The binder covers a surface of Mytilus D-dopachrome decarboxylase made of three parts: a helix near the N-terminus with exposed hydrophobic and basic side chains, a central loop with its flanking helices, and a C-terminal stretch rich in aromatic residues. This 92-residue minibinder meets them with its helices 1, 3 and 4.

Target sequence: MQIRNVFLDCSDKRCKIICNIEKFNFQIMPRIFIHTSLKDTDLQDDFEDKVAQKISEVLEYPLELVYINVSTGNRMINNGRKTPMMFVDIESVNRFNEKVNGDYTKVFIPFFASLLSMPTNRIVVKYYDVKGSDFGVVRQAPEFKHAEYYLALKE

Starting binder sequence: MPEMLEEAEAVLAEVIEKHGKKYPEELEMAKKILEKLKTTKPIKELNFLLQYVLMYLQDLMESDDPEEVKNLIKNLKKLVEVMEIFIKRMEQ

Predicted starting complex, target first:
């Protein structure tokens, strides 16, 4: 009895188009959740900005779509040690799979280690492949605020 | 970018069917820019702008709220105008 997807959510034309579009982005994606034992004062003032820029560059999302939430001062233990560490959860649409996640890790772990002066073995990145249908949201496309940035690029 | 551009054209066709009578000029601008992108060098900035276009077109395809549609069309027009400037600069 393997009658899966007999009632597909994307059976009509518009639903099918939406599913295809969401392969490239979704208005609240990507989402980055950072949990660290570091205190707020251990993070540079532009930490979120630098992370957002790196995420945008690597995952190929416009900068203003990147959501970042940083939780500091957490009580953490890993490998029997309470020394400073960071756990990064990254949710993204159609960017993560078994074939490519290793390549992302080679970029993200050195990036965080350098940014925080933290040993690479104290940083963990977890990848979540998600879809727009995983979210209950009243859609509102972000305001287009980067016109001046793009127009100011040298010719 | 070719794959994203194909999806943008598909959703734009649906948006024109739904909102084309009220916003014919704005949607024609979007149609023309997508056509130009087929023969334009795929630079990073245009790829980011095309992702915005996809999001606005998706919301336009699904929205029946006249005020929301008006704002989406306004933002779409701004995006297309910026993309047109980029394309013109690249053609020089």
């Amino acid at each position: 009895m393997q009658i899966r997807n007999v009632f597909l959510d994307c059976s009509d034309k518009r639903c099918k188009i939406i599913c295809n579009i969401e392969k490239f982005n979704f208005q609240i994606m990507p989402r980055i959740f950072i949990h660290t034992s570091l205190k707020d004062t251990d993070l540079q003032d532009d930490f979120e900005d630098k992370v957002a820029q790196k995420i945008s560059e690597v995952l190929e999302y416009p900068l203003e779509l990147v959501y970042i939430n940083v939780s500091t001062g957490n009580r953490m233990i890993n490998n029997g040690r309470k020394t400073p560490m960071m756990f990064v959860d990254i949710e993204s649409v159609n960017r993560f799979n078994e074939k490519v996640n290793g390549d992302y890790t080679k970029v993200f772990i050195p990036f965080f280690a350098s940014l925080l002066s933290m040993p690479t073995n104290r940083i963990v990145v977890k990848y979540y492949d998600v879809k727009g249908s995983d979210f209950g949201v009243v859609r509102q496309a972000p305001e287009f605020k980067h016109a001046e940035y793009y127009l100011a690029l040298k010719e | 970018m070719p794959e994203m551009l194909e999806e943008a054209e598909a959703v734009l066709a649906e948006v024109i069917e739904k909102h084309g009578k009220k916003y014919p000029e704005e949607l024609e601008m979007a149609k023309k820019i997508l056509e130009k992108l087929k023969t334009t060098k795929p630079i990073k900035e245009l790829n980011f702008l095309l992702q915005y276009v996809l999001m606005y077109l998706q919301d336009l395809m699904e929205s029946d709220d006249p005020e929301e549609v008006k704002n989406l069309i306004k933002n779409l027009k701004k995006l297309v105008e910026v993309m047109e400037i980029f394309i013109k600069r690249m053609e020089q």

All structures and outcomes here are computed predictions, so real binding may differ. Each variant carries one binder mutation and is compared with the reference, the best design so far, which is initially the starting binder.

Problem: Binder Leu79, in helix 4, rests against target Phe144. What does L79F do?

Solution: It is predicted to impair binding. The complex cannot be modelled with confidence, so the new contacts are unknown, but a rigid ring may be too bulky here.

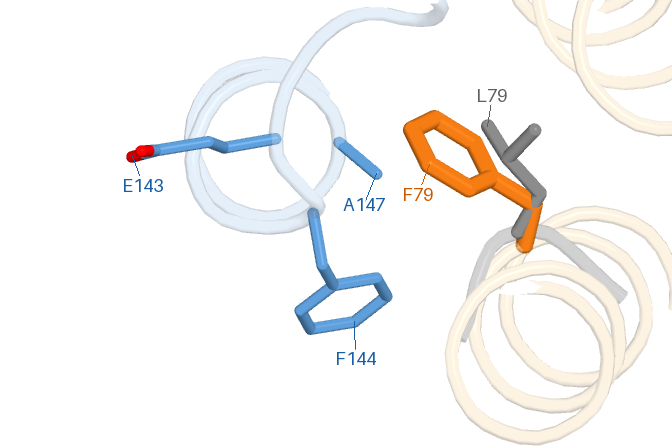
L79F is shown near target Glu143, Phe144 and Ala147, with the old side chain gray, the new one orange and target residues blue. The close-ups each come from a single predicted structure, whose polar contacts are dashed; the text counts only contacts that most of the models share.

Problem: How does L79M fare at the same contact with target Phe144?

Solution: Predicted binding is about the same. Methionine also lies against Phe144, and its flexible chain probably adapts to the space leucine occupies.

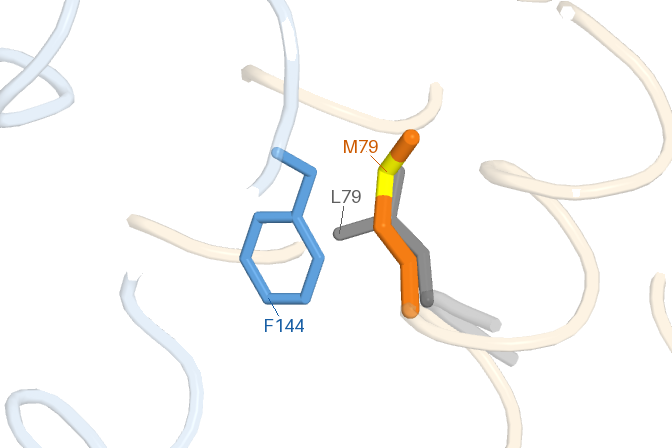
L79M is shown beside target Phe144.

Problem: Binder Leu54, in helix 3, touches target Ile21 and Phe24. What follows from L54F?

Solution: There is little change in predicted binding. Phenylalanine meets the same two residues, suggesting that this patch accepts either hydrophobic shape.

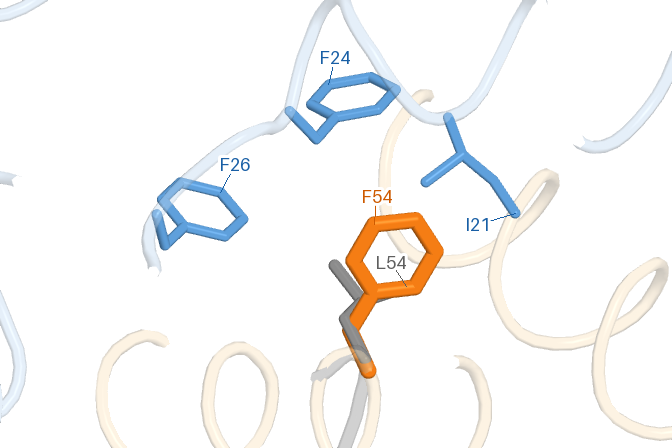
L54F is shown with target Ile21, Phe24 and Phe26.

Problem: Binder Ile85, in helix 4, leans on target Leu151. What is the effect of I85L?

Solution: Predicted binding holds steady. Leucine keeps that contact, which seems indifferent to where the side chain branches.

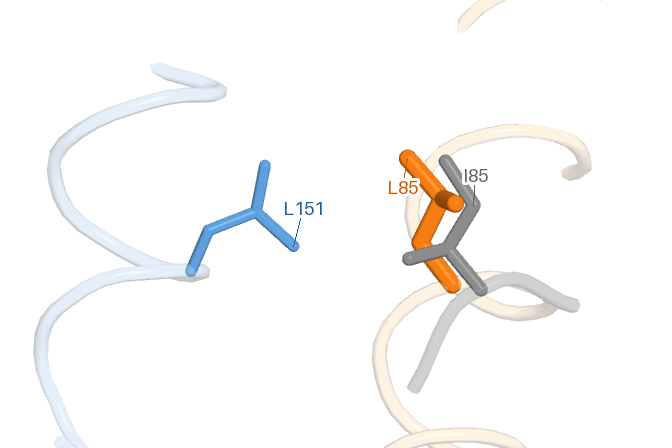
I85L is shown beside target Leu151.

Problem: Binder Gln58, in helix 3, touches target Ile21 and hydrogen-bonds to Glu22. What happens with Q58A?

Solution: Predicted binding is essentially unchanged. Alanine loses the hydrogen bond and only grazes target Ile18, Ile21 and Arg139, so glutamine's contacts probably contribute little.

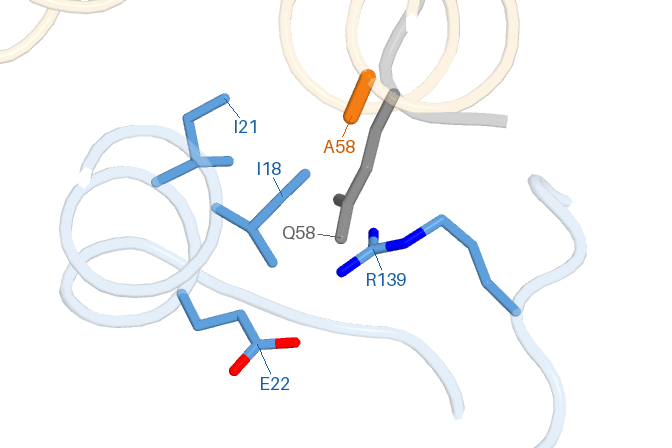
Q58A is shown with target Ile18, Ile21, Glu22 and Arg139.

Problem: Binder Glu14, in helix 1, forms salt bridges with target Lys13 and Arg14 and lies against Lys13 and Ile17. How does E14F compare?

Solution: It is predicted to bind about as well. The salt bridges go, and the ring settles on target Arg14 and Ile17. New packing may offset the lost charge pairs, though other helix 1 contacts shift too.

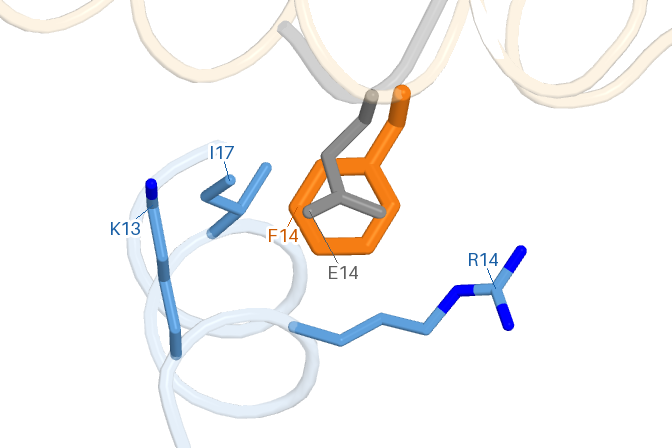
E14F is shown with target Lys13, Arg14 and Ile17.

Problem: Q58Y replaces the binder glutamine that meets target Ile21 and Glu22. What is the result?

Solution: Predicted binding stays level. Tyrosine covers target Ile17 and Ile21 without the bond to Glu22, apparently an even trade.

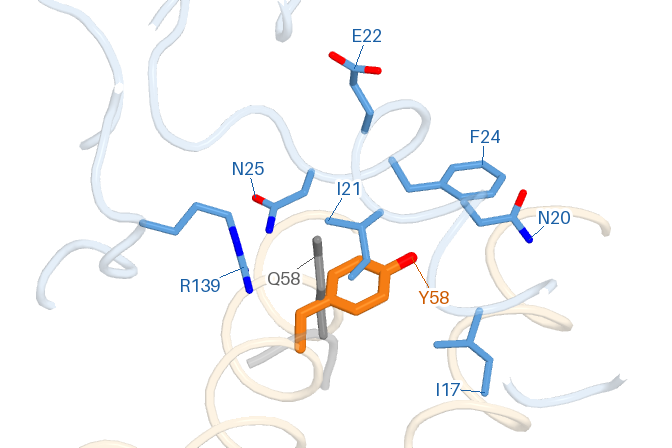
Q58Y is shown among target residues including Ile17, Ile21 and Glu22.

Problem: Binder Glu7, in helix 1, lies against target Asn20 and Phe24. What does E7I do?

Solution: It leaves predicted binding much as it is. Isoleucine keeps both contacts and adds target Ile21, but contacts with target Ile17 and Ile18 are lost elsewhere, perhaps cancelling any gain.

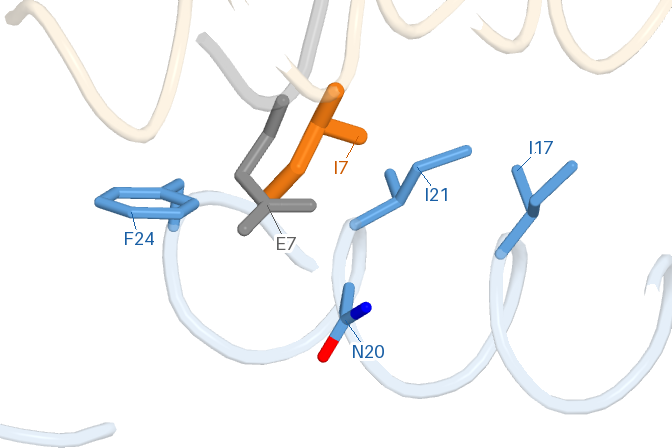
E7I is shown with target Ile17, Asn20, Ile21 and Phe24.

Problem: How does Q58V fare in place of the binder glutamine contacting target Ile21 and Glu22?

Solution: Predicted binding again hardly moves. Valine touches only target Ile21. With four quite different residues performing alike, binder position 58 appears permissive.

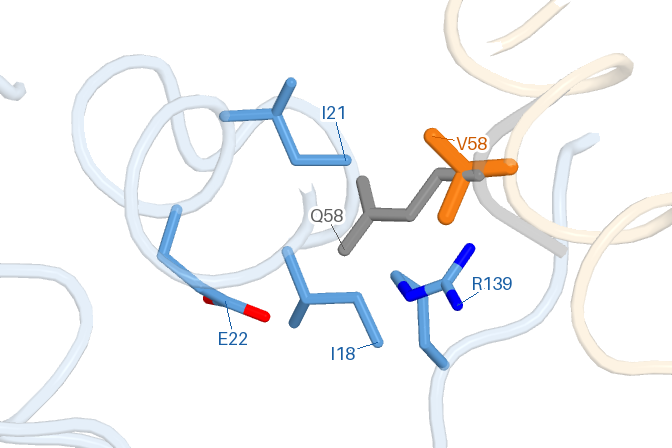
Q58V is shown with target Ile18, Ile21, Glu22 and Arg139.

Problem: Binder Leu79 sits against target Phe144. What follows from L79Y?

Solution: Predicted binding is far weaker, and no reliable bound arrangement emerges. As with phenylalanine, the likely difficulty is too little room for an aromatic ring.

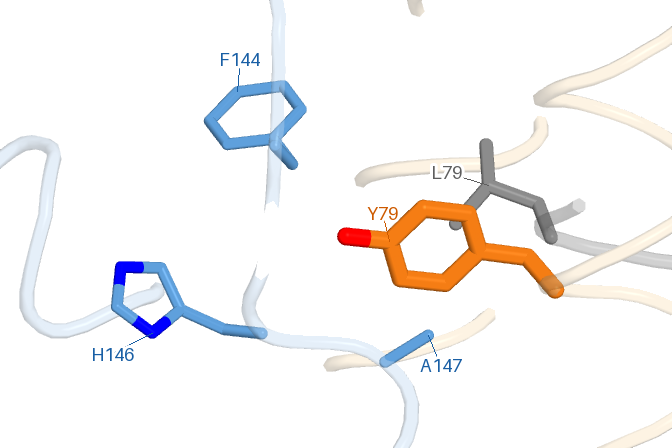
L79Y is shown with target Phe144, His146 and Ala147.

Problem: Binder Val82, in helix 4, touches target Phe144, Ala147 and Leu151. What is the effect of V82L?

Solution: The mutation is predicted to be roughly neutral for binding. Leucine reaches the same three residues, so its extra carbon seems to add little.

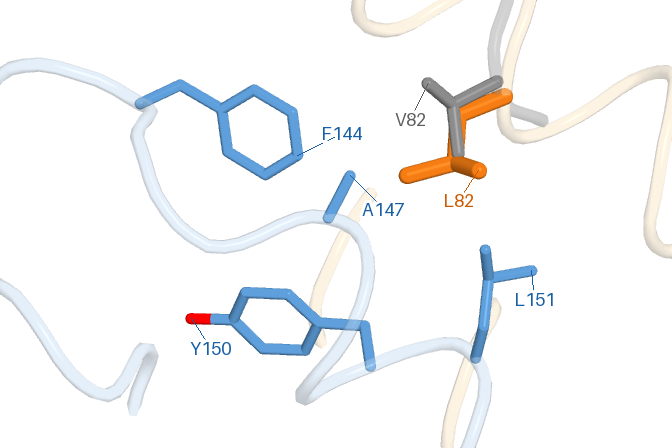
V82L is shown with target Phe144, Ala147, Tyr150 and Leu151.

Problem: Binder Met55, in helix 3, contacts target Gln27, Leu65 and Pro142. How does M55L compare?

Solution: Predicted binding is similar, and the starting binder remains the reference. Of those partners leucine keeps only Leu65, while a hydrogen bond from its backbone to target Arg139 may compensate.

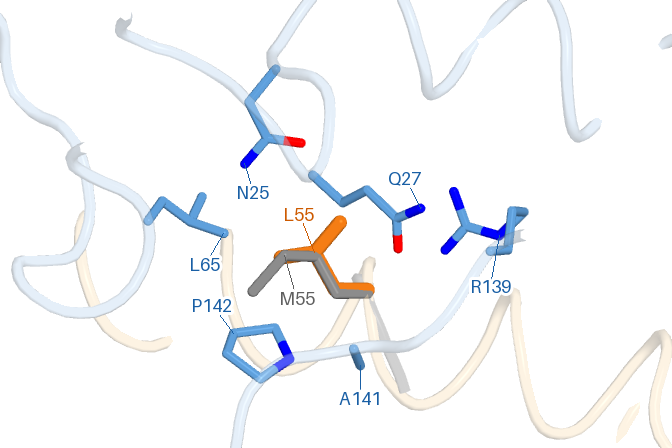
M55L is shown among target residues including Gln27, Leu65, Arg139 and Pro142.

Problem: Binder Phe48, in helix 3, rests on target Glu60 and Tyr150. What happens with F48I?

Solution: Predicted binding is far stronger, and this variant becomes the reference. Isoleucine keeps both contacts and adds target Tyr61 and Pro62. Nearby, binder Asn47 gains a hydrogen bond to target Glu60, and binder Tyr52 gains one to target Tyr150. The compact, branched side chain probably lets helix 3 sit more snugly against the central loop.

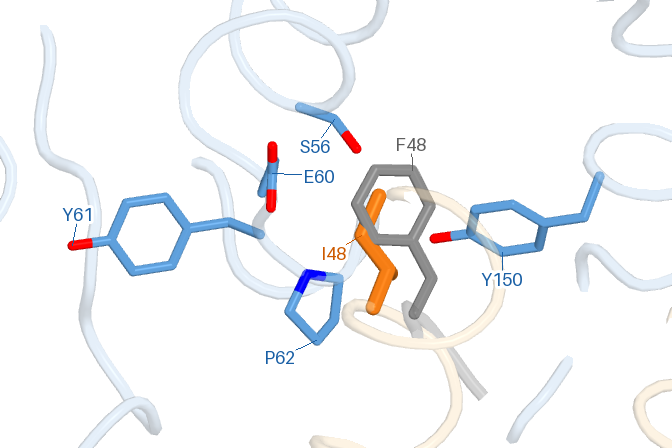
F48I is shown with target Ser56, Glu60, Tyr61, Pro62 and Tyr150.

Problem: In the reference carrying F48I, binder Leu79 still touches target Phe144. What does L79A do?

Solution: It is predicted to improve binding and joins F48I in the reference. Alanine maintains the contact, while binder Asn75 now lies against target Glu143 and Phe144. Removing bulk plausibly lets this target loop approach helix 4, which fits the poor showing of both aromatic replacements.

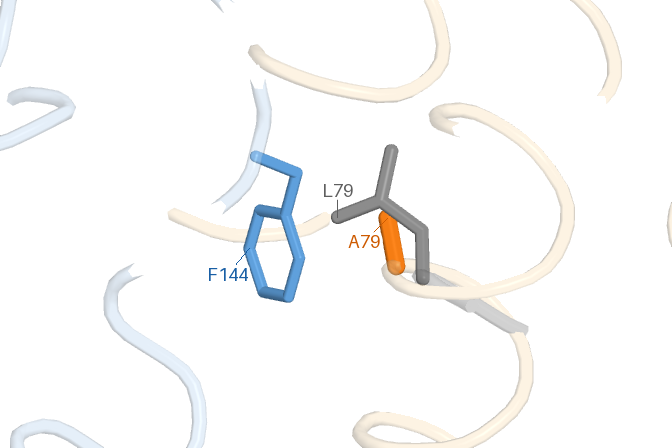
L79A is shown beside target Phe144.

Problem: Binder Ile48 contacts target Glu60, Tyr61, Pro62 and Tyr150. How does I48L fare?

Solution: It is predicted to impair binding greatly, so isoleucine stays. Leucine misses target Pro62, and binder Asn47 loses its hydrogen bond to target Glu60. Since the two side chains are isomers, shape is the likely cause: branching next to the backbone seems to suit this site.

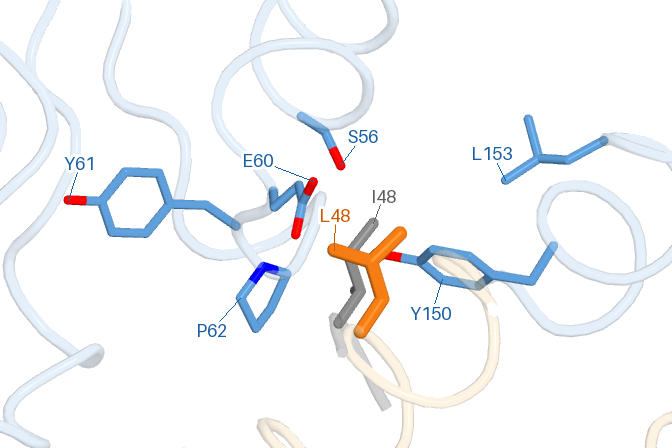
I48L is shown among target residues including Glu60, Tyr61, Pro62 and Tyr150.

Problem: Binder Asp59, in helix 3, forms a salt bridge with target Arg139 and a hydrogen bond to the backbone of target Ala141. What follows from D59Y?

Solution: Predicted binding is weaker, and aspartate is retained. Tyrosine lies along target Arg139, Gln140 and Ala141 but makes neither polar interaction, and binder Ile48 loses touch with target Tyr61 and Pro62. Packing alone apparently cannot replace this charged anchor.

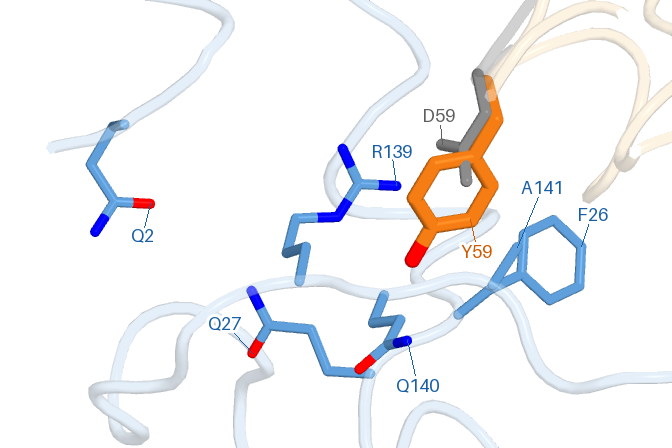
D59Y is shown among target residues including Arg139, Gln140 and Ala141.

Problem: Binder Asn75, in helix 4, touches target Glu143 and Phe144 and hydrogen-bonds to the latter's backbone. What is the effect of N75L?

Solution: The mutation is predicted to impair binding and is not kept. Leucine touches only target Glu143, and binder Tyr56 and Ala79 also lose their contacts with target Phe144. The asparagine amide probably helps position that loop through a bond that leucine's side chain cannot form.

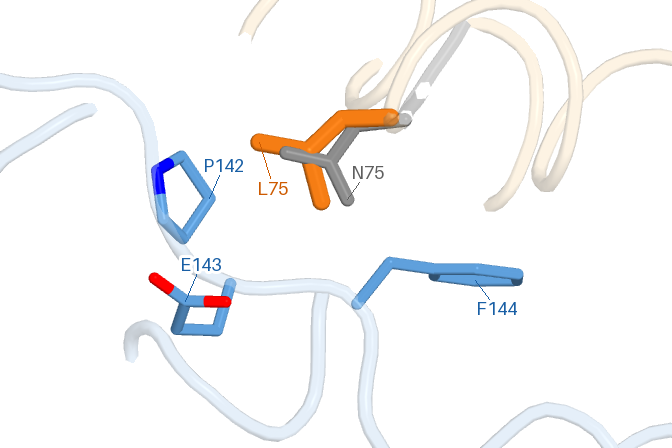
N75L is shown with target Pro142, Glu143 and Phe144.

Problem: Binder Gln51, in helix 3, touches target Pro62 and hydrogen-bonds to the backbone of target Glu60. What happens with Q51F?

Solution: Predicted binding is stronger, making this variant the reference. The hydrogen bond is lost, but the ring nestles among target Phe26, Tyr61, Pro62 and Leu65. Burying this hydrophobic cluster likely outweighs the loss.

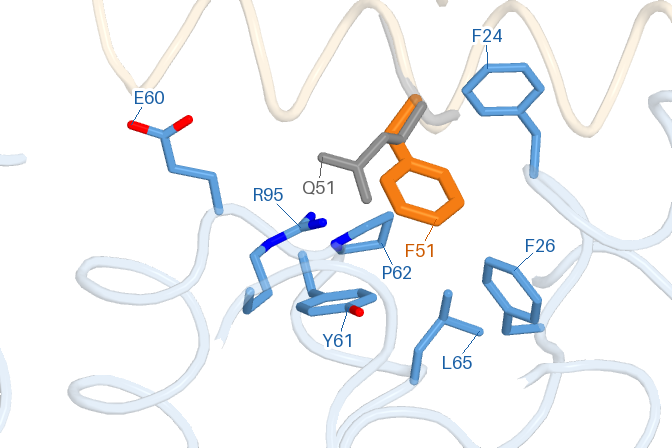
Q51F is shown among target residues including Phe26, Tyr61, Pro62 and Leu65.

The best design overall carries F48I, Q51F and L79A, and its predicted binding is far stronger than that of the starting binder.

Final binder sequence: MPEMLEEAEAVLAEVIEKHGKKYPEELEMAKKILEKLKTTKPIKELNILLFYVLMYLQDLMESDDPEEVKNLIKNLKKAVEVMEIFIKRMEQ

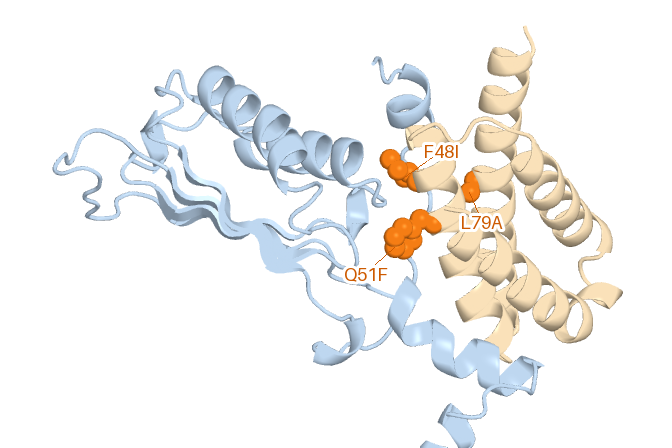
The final complex is shown with the target pale blue, the binder pale orange and the side chains changed by F48I, Q51F and L79A as orange spheres.

Against this target, the predictions favor a close fit of binder helices 3 and 4 to the central loop and the C-terminal stretch. At binder position 48 they strongly favor isoleucine over phenylalanine or leucine, facing target Tyr61, Pro62 and Tyr150. At position 51 they favor phenylalanine, which reaches the neighboring hydrophobic cluster. Position 79, facing target Phe144, does best with a small alanine, and aromatic rings there are best avoided.

The predictions also favor keeping two polar anchors: binder Asp59, paired with target Arg139, and binder Asn75, bonded to the backbone of target Phe144. Exchanging them for tyrosine and leucine, respectively, weakens predicted binding. Binder positions 7, 14, 54 and 58, facing the target's N-terminal helix, tolerate the replacements tried without a clear gain, as do 55, 82 and 85. Added hydrophobic bulk is thus expected to help only where it matches the target's shape and spares those anchors.